User: A loop phenylalanine stands out at this site, beside a helical surface of hydrophobic and charged residues. The target is a nucleotidyl transferase AbiEii/AbiGii toxin family protein from Halomonas, possibly one domain of it, and the binder is a helical minibinder.

Target: MFTRPHHKAIEAILNKFDPDFLRDSNILFGGGTRIALELHEFRESVDIDLFCIGKEAYRAARSTVTNISLGKLLRQGEKLPLWDNRDIRADRDAIRALLDGPERPIKLEIINFANDGLMPDTQQTYFPIPCVNHEGCFATKLTANADR

Starting binder: QPMSLEELYKEIKKIGNISPETAALLASVAALILEDNKKKDKDKISDEGIKQLEDAMKYLGIDSPELLQLMKRFIEERLNQ

Co-folded model of the target and the binder:
């Protein structure tokens, strides 16, 4: 179990997601928070990045999202803890929300990801939802640092 | 010229004689710590950043002064760009 307050809040949010919907829609948890939490909370992380792999995944996510709800992305009966009641924002590239954290908001991004090469981590049992494998997490870091 | 993140990954695999998956994790750790240290107006890795590198390596069971120095160099070269 996680010990840092922000990481406990992130864990609670991850548990609100419907893992069957994410798996069936090809939506994977990744990014820096996935790494930080797996590696014993070596750094504090305040973001949740979900990657919609392929054209159908983001379309499926967008079809159920409103300005106040993630719809079927969440387990039935779950509600997103919106920070300061700010609206969920969605555009061509991502669904973005600010969520309640113990000291500052947790940033959620559900990203329209054109790179079909991201693969799930089929061996992980650490997180309640599907995850990008470790090489895929690194690949998204290469993309973020592509300026050199 | 500063080492790229991809070059760091390759050097970690070589020096550490470790799996591609573990090398990807360590390179990602270095990238995350670099991102955090870029927010500071300094050209050296913070004491917190060094501890974070050490903690991640320790958790992975890696005790290698050479790898630690490689990752510190990568970060500091990029902070000086």

How should I read the comparisons?

Model: Every structure, and every gain, loss or neutral effect, is a computed estimate, not a measurement. Each variant is compared with the reference, the best design so far. Substitutions are always in the binder, and the partners they touch belong to the target.

User: Binder E6 grazes target F138 and L142, K38 has no steady partner, and L60 rests on L39. What does E6M+K38E+L60I do?

Model: Predicted affinity increases, and this becomes the reference. M6 packs on target L142, I60 keeps L39, and E38 has no steady partner here. Binder L5 and R78 also reach target N145. Methionine plausibly suits the hydrophobic patch better than glutamate, though no substitution is isolated.

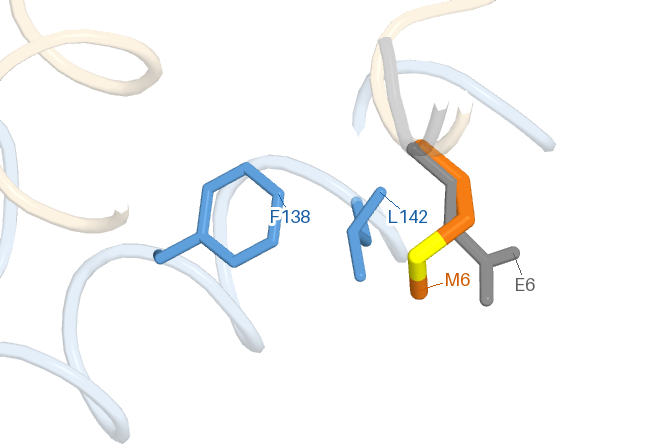
E6M beside target F138 and L142, with the old side chain gray, the new one orange and target residues blue. Each close-up shows one of several predicted models, with close polar atoms joined by dashes; a bond that most other predictions lack is treated as absent in the text.

User: Binder L25 touches target H134, and E35 forms a salt bridge with K141. What about L25V+E35K?

Model: It is a poorer predicted binder. V25 keeps H134 and adds target L39, but K35 has no steady partner, and binder R78 loses its hydrogen bond to N145. Putting a positive charge opposite target K141 is the likely cost.

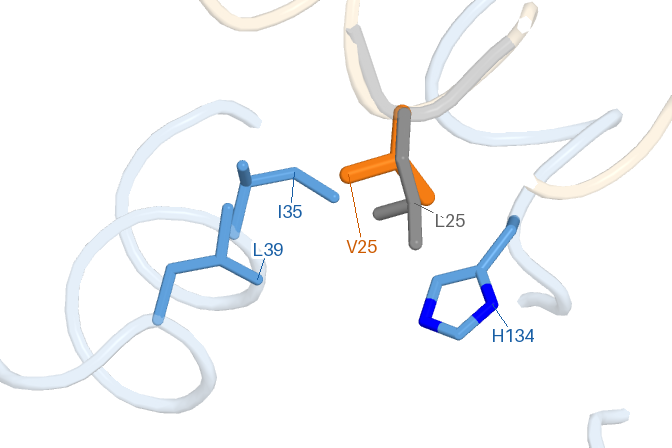
L25V with target I35, L39 and H134.

User: Binder E21 hydrogen-bonds to target H134, while Q52 lies against F42. And E21T+Q52L?

Model: The pair is expected to hurt. T21 still touches H134 but hydrogen-bonds to target E135 instead, and L52 stays on F42. The new bond may be a poor trade, or this edge of F42 may prefer a polar neighbor.

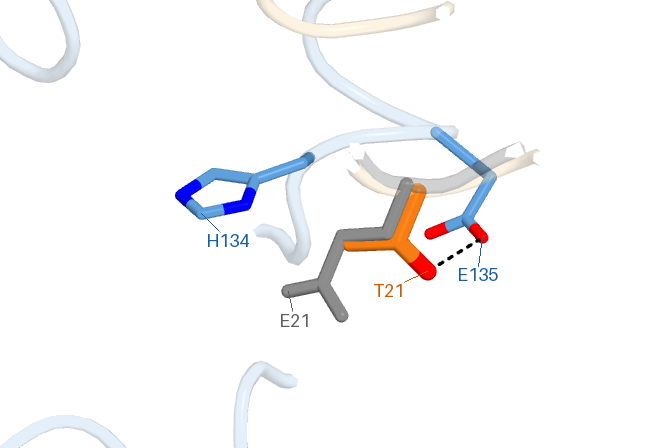
E21T with target H134 and E135.

User: Binder L5 spans target F138, K141, L142 and N145, A24 touches E135 and F138, and A56 meets F42. How does L5F+A24T+A56M fare?

Model: Predicted affinity decreases sharply. F5 retains only L142, T24 loses E135, and binder M6 leaves L142. Although M56 spreads across target L39, H40 and F42, the added bulk together probably disturbs the fit.

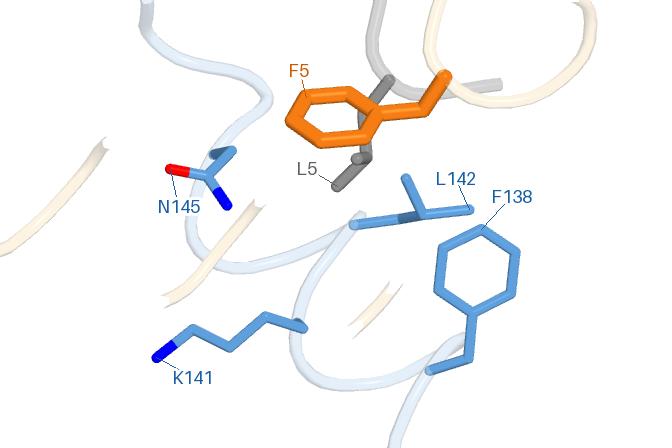
L5F with target F138, K141, L142 and N145.

User: Binder L32 sits among target G32, I35, R43 and K141, with I60 on L39. What happens with L32F+I60L?

Model: This is predicted to be highly damaging. F32 loses target I35, L60 keeps L39, and binder A56 leaves F42. The ring may fit poorly where leucine sat, though reversing the earlier change at 60 could contribute.

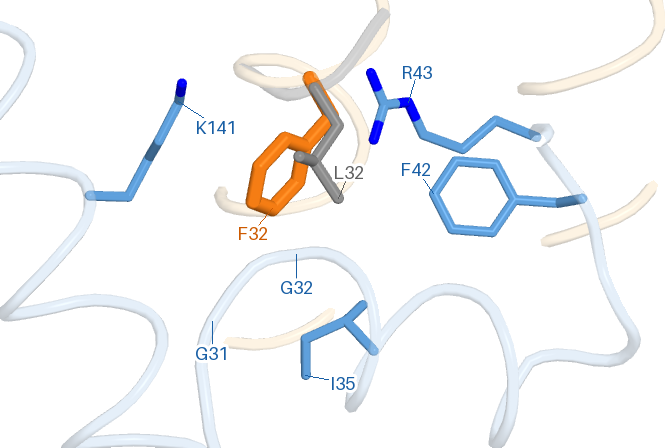
L32F with target G32, I35, R43 and K141.

User: Binder A24 contacts target E135 and F138, and S28 just brushes C137 and F138. What of A24S+S28I?

Model: It is a better predicted binder and becomes the reference. S24 keeps alanine's partners, while I28 packs against target I35, C137 and F138, and binder L32 gives up I35. Isoleucine probably fills a hydrophobic space that serine left open, although both substitutions arrive together.

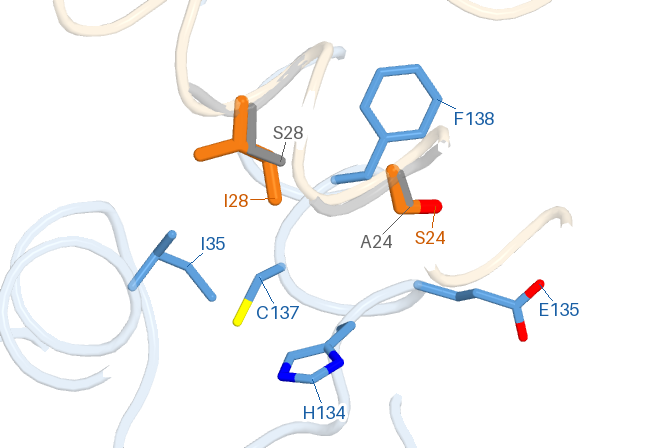
S28I and A24S with target I35, E135, C137 and F138.

User: Binder P20 grazes target E135, A31 touches K141, and Y59 lies on L39 and H40. Does P20S+A31S+Y59E matter?

Model: It is predicted to be tolerated, with no clear gain, so the reference stays. All the new side chains keep the old partners, though binder L5 loses N145. The aromatic ring at 59 appears dispensable.

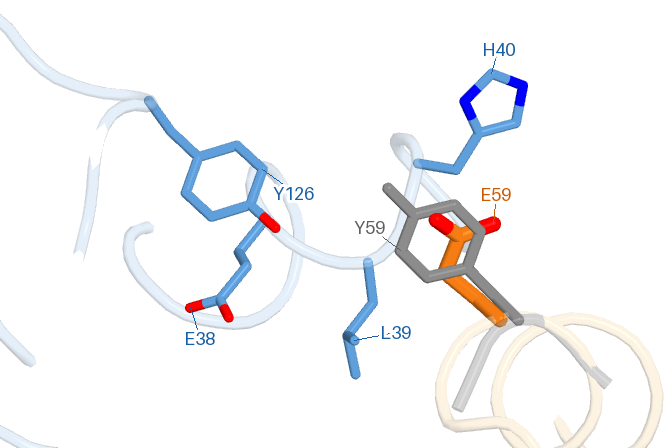
Y59E with target L39 and H40.

User: A31S+D55I+Y59E repeats the changes facing target K141, L39 and H40, and replaces binder D55, which has no steady contact. What follows?

Model: Predicted affinity is essentially unchanged, and the reference stands. I55 reaches target H40 and F42, S31 and E59 keep their partners, and L5 again loses N145. Extra hydrophobic contact does not automatically bring a gain.

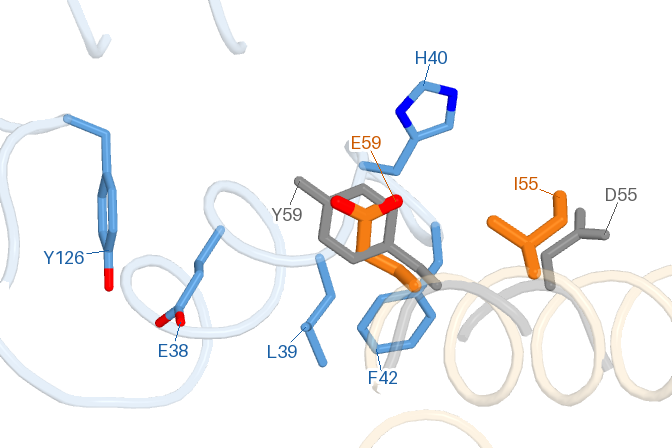
Y59E and D55I with target L39, H40 and F42.

User: In the reference, binder Q52 touches target F42 and R43 and hydrogen-bonds to the F42 backbone. With Y59 on L39 and H40, what about Q52K+Y59E?

Model: It is expected to reduce affinity. Both positions keep their packing, but K52 lacks the backbone bond and brings positive charge near target R43. Since Y59E appears in neutral variants, Q52K is the likelier cause.

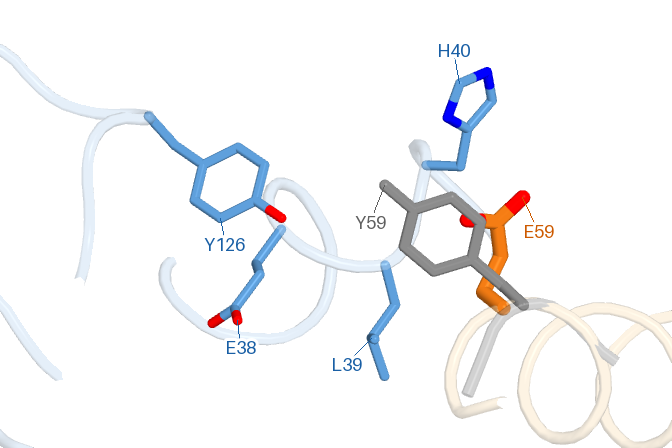
Y59E with target L39 and H40.

User: And L5F+Y59Q, replacing the leucine on target F138, K141, L142 and N145 and the tyrosine on L39 and H40?

Model: Predicted affinity decreases. F5 keeps all of leucine's partners this time, and Q59 adds a hydrogen bond to target H40. The contacts do not explain the loss.

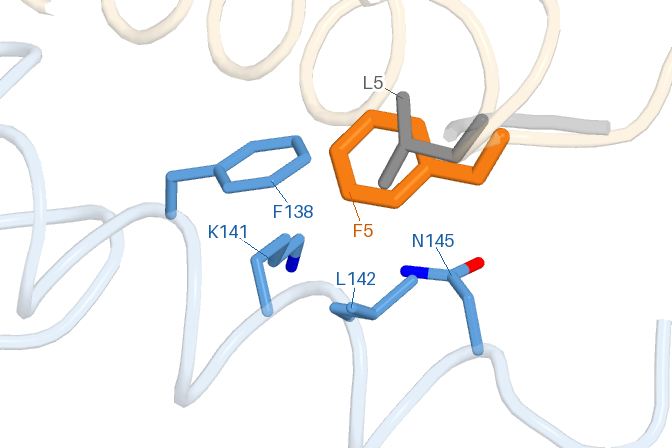
L5F with target F138, K141, L142 and N145.

User: Binder I28 meets target I35, C137 and F138, V29 touches F42, and L32 now lies on G32 and R43. How about I28L+V29F+L32Y?

Model: It is a much poorer predicted binder. Each new side chain reaches more of the target, with Y32 adding I35, F42 and K141. However, binder L5 loses K141 and N145, M6 loses L142, and E21 nears the like-charged E135. Crowding in the center may displace the first helix.

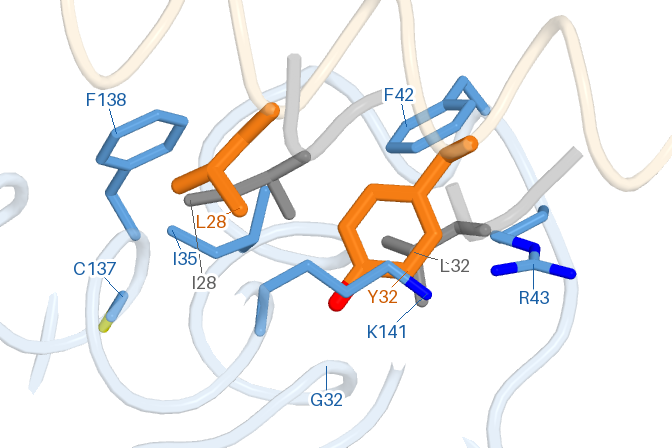
L32Y and I28L with target G32, I35, F42, R43, F138 and K141.

User: Binder L5 covers the target patch around F138 and L142, and L32 covers G32 and R43. What does L5E+L32N do?

Model: It is expected to hurt badly. E5 hydrogen-bonds to target N145 and N32 to K141, but E5 loses K141, N32 loses G32, and binder M6 leaves L142. The polar bonds probably cannot repay the lost leucine packing.

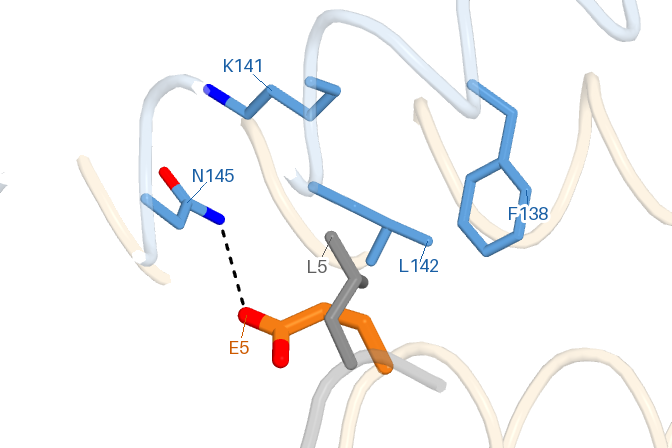
L5E with target F138, K141, L142 and N145.

User: With binder P20 skimming target E135 and Y59 against L39 and H40, what about P20K+Y59R?

Model: The combination is predicted to be damaging. K20 packs on E135 without a salt bridge, and R59 keeps tyrosine's partners. Nothing in these contacts accounts for the decline.

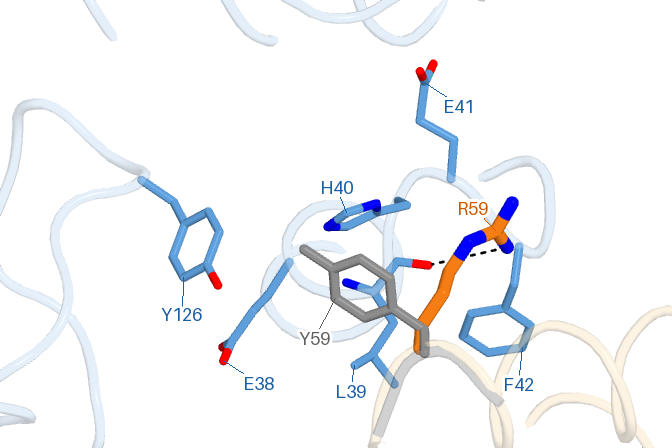
Y59R with target L39 and H40.

User: Binder E21 bonds to target H134, A56 rests on F42, and Y59 on L39 and H40. And E21Y+A56G+Y59F?

Model: Predicted affinity decreases steeply. Y21 preserves the hydrogen bond and F59 adds F42, but G56 hardly reaches F42, and binder A31 loses K141. Glycine removes a packing methyl group and tends to destabilize helices, making it a plausible contributor.

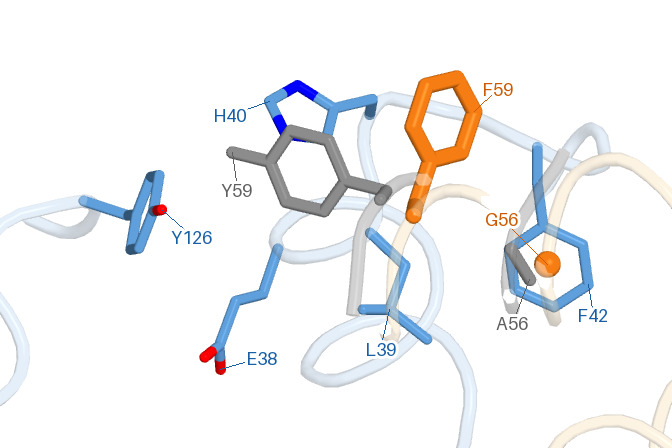
Y59F and A56G with target L39, H40 and F42.

User: Binder A31 abuts target K141, and I60 touches L39. How does A31M+I60Y compare?

Model: It is expected to reduce affinity greatly. M31 contacts target N145 instead of K141, and Y60 stays on L39 while binder A56 loses F42. One or both side chains may be too large, which would fit the tolerance of serine at 31.

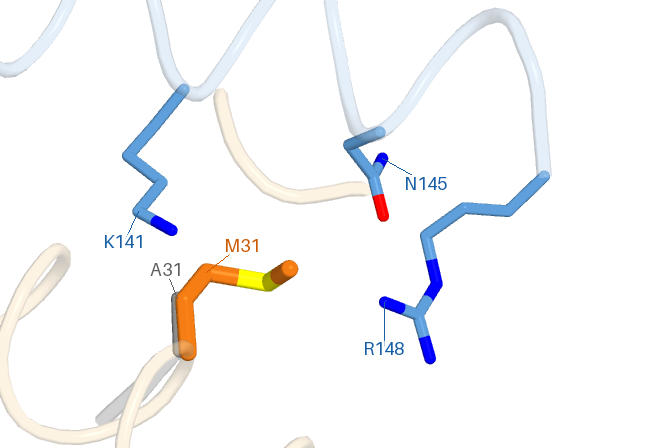
A31M with target K141, N145 and R148.

User: Binder L32 packs against target G32 and R43, and Q52 bonds to the F42 backbone. What about L32D+Q52Y?

Model: The result is a far poorer predicted binder. D32 forms salt bridges with target R43 and K141 but loses G32, while Y52 keeps its packing without the backbone bond. Stripping water from aspartate may cost more than the bridges return.

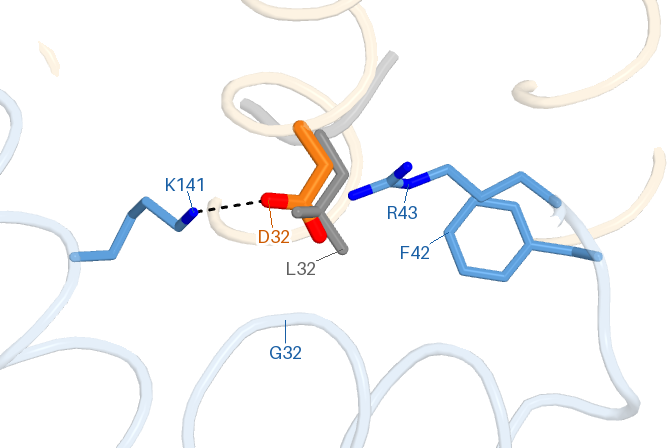
L32D with target G32, R43 and K141.

User: L5S+I60V changes the binder leucine on target F138, K141, L142 and N145, plus the isoleucine on L39. What is predicted?

Model: It is expected to hurt. S5 retains only F138, V60 scarcely reaches L39, and binder M6 loses L142. The shorter side chains probably leave both hydrophobic patches underfilled.

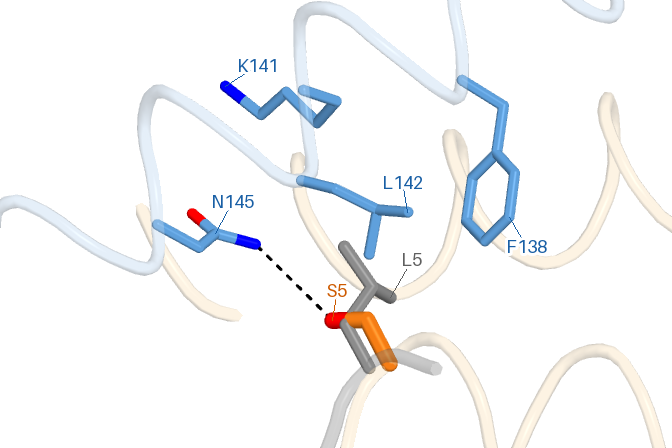
L5S with target F138, K141, L142 and N145.

User: Binder P20 lightly touches target E135, and E35 pairs with K141. What about P20G+E35D?

Model: Predicted affinity stays about level, and the reference is kept. G20 has no steady contact, while D35 bridges target K141 and R148. Binder L5 loses N145, and E21 approaches the like-charged E135. Keeping an acid at 35 probably explains the tolerance, in contrast to E35K.

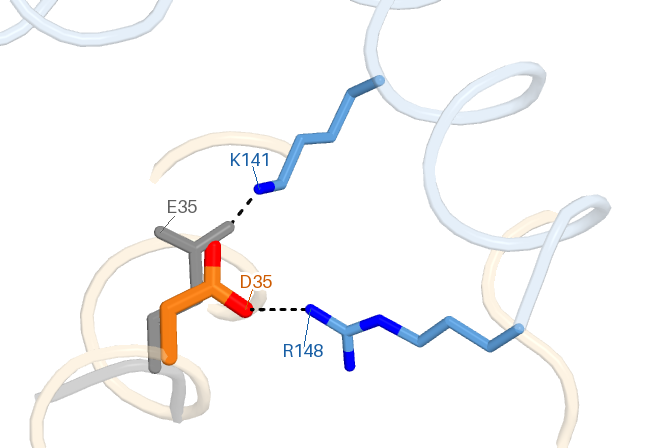
E35D with target K141 and R148.

User: Binder L32 meets target G32 and R43, D36 forms a salt bridge with R43, and R78 grazes N145. And L32A+D36E+R78T?

Model: This is expected to reduce affinity. A32 trades G32 for F42, E36 touches R43 without the salt bridge, and T78 has no steady partner. Binder L5 also loses K141 and N145. Reduced packing and the missing bridge may both matter.

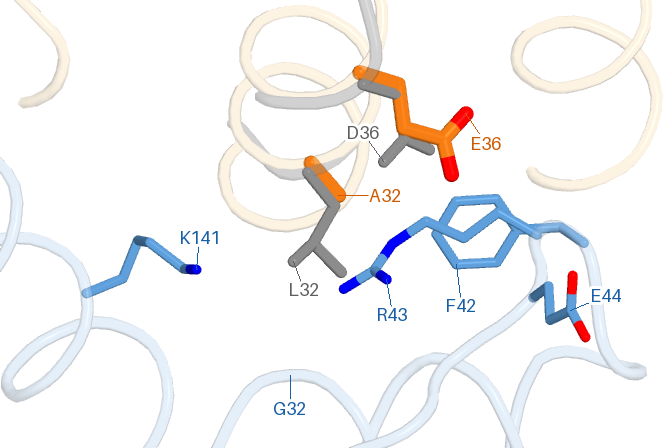
L32A and D36E with target G32, F42 and R43.

User: Which design comes out best overall?

Model: The one carrying E6M+A24S+S28I+K38E+L60I, a better predicted binder than the start. Its interface is modelled with confidence and includes a salt bridge from binder E38 to target R148.

Final binder: QPMSLMELYKEIKKIGNISPETASLLAIVAALILEDNEKKDKDKISDEGIKQLEDAMKYIGIDSPELLQLMKRFIEERLNQ

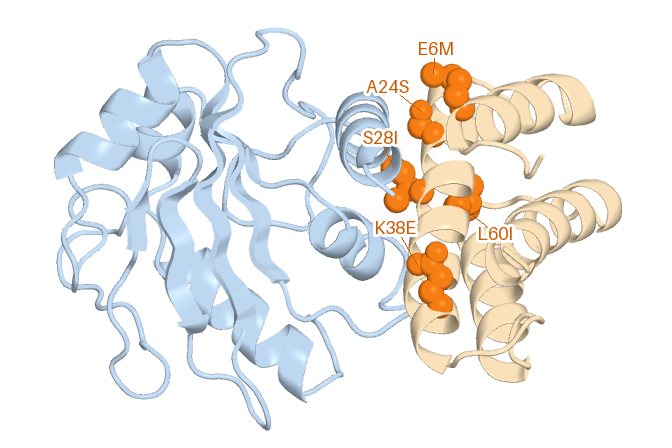
The final complex, with the target pale blue, the binder pale orange and side chains that differ from the start as orange spheres.

User: So what does this target want from a binder?

Model: The predictions favor medium-sized hydrophobic side chains: binder L5 and M6 around target L142, I28 against I35, C137 and F138, L32 against G32 and R43, and I60 on L39. Binder Y9 and A27 also cover target F138, while V29, I33 and A56 surround F42.

Around this core, they favor an acid at binder 35 for target K141, D36 for R43, E21 for H134 and Q52 for the F42 backbone. Binder 24 and 31 do well with small side chains, and 20, 55 and 59 accept some changes.

They disfavor replacing either leucine at 5 or 32, lysine at 35 or 52, and glycine or extra bulk at 56. Because substitutions come in groups, these individual preferences remain inferences.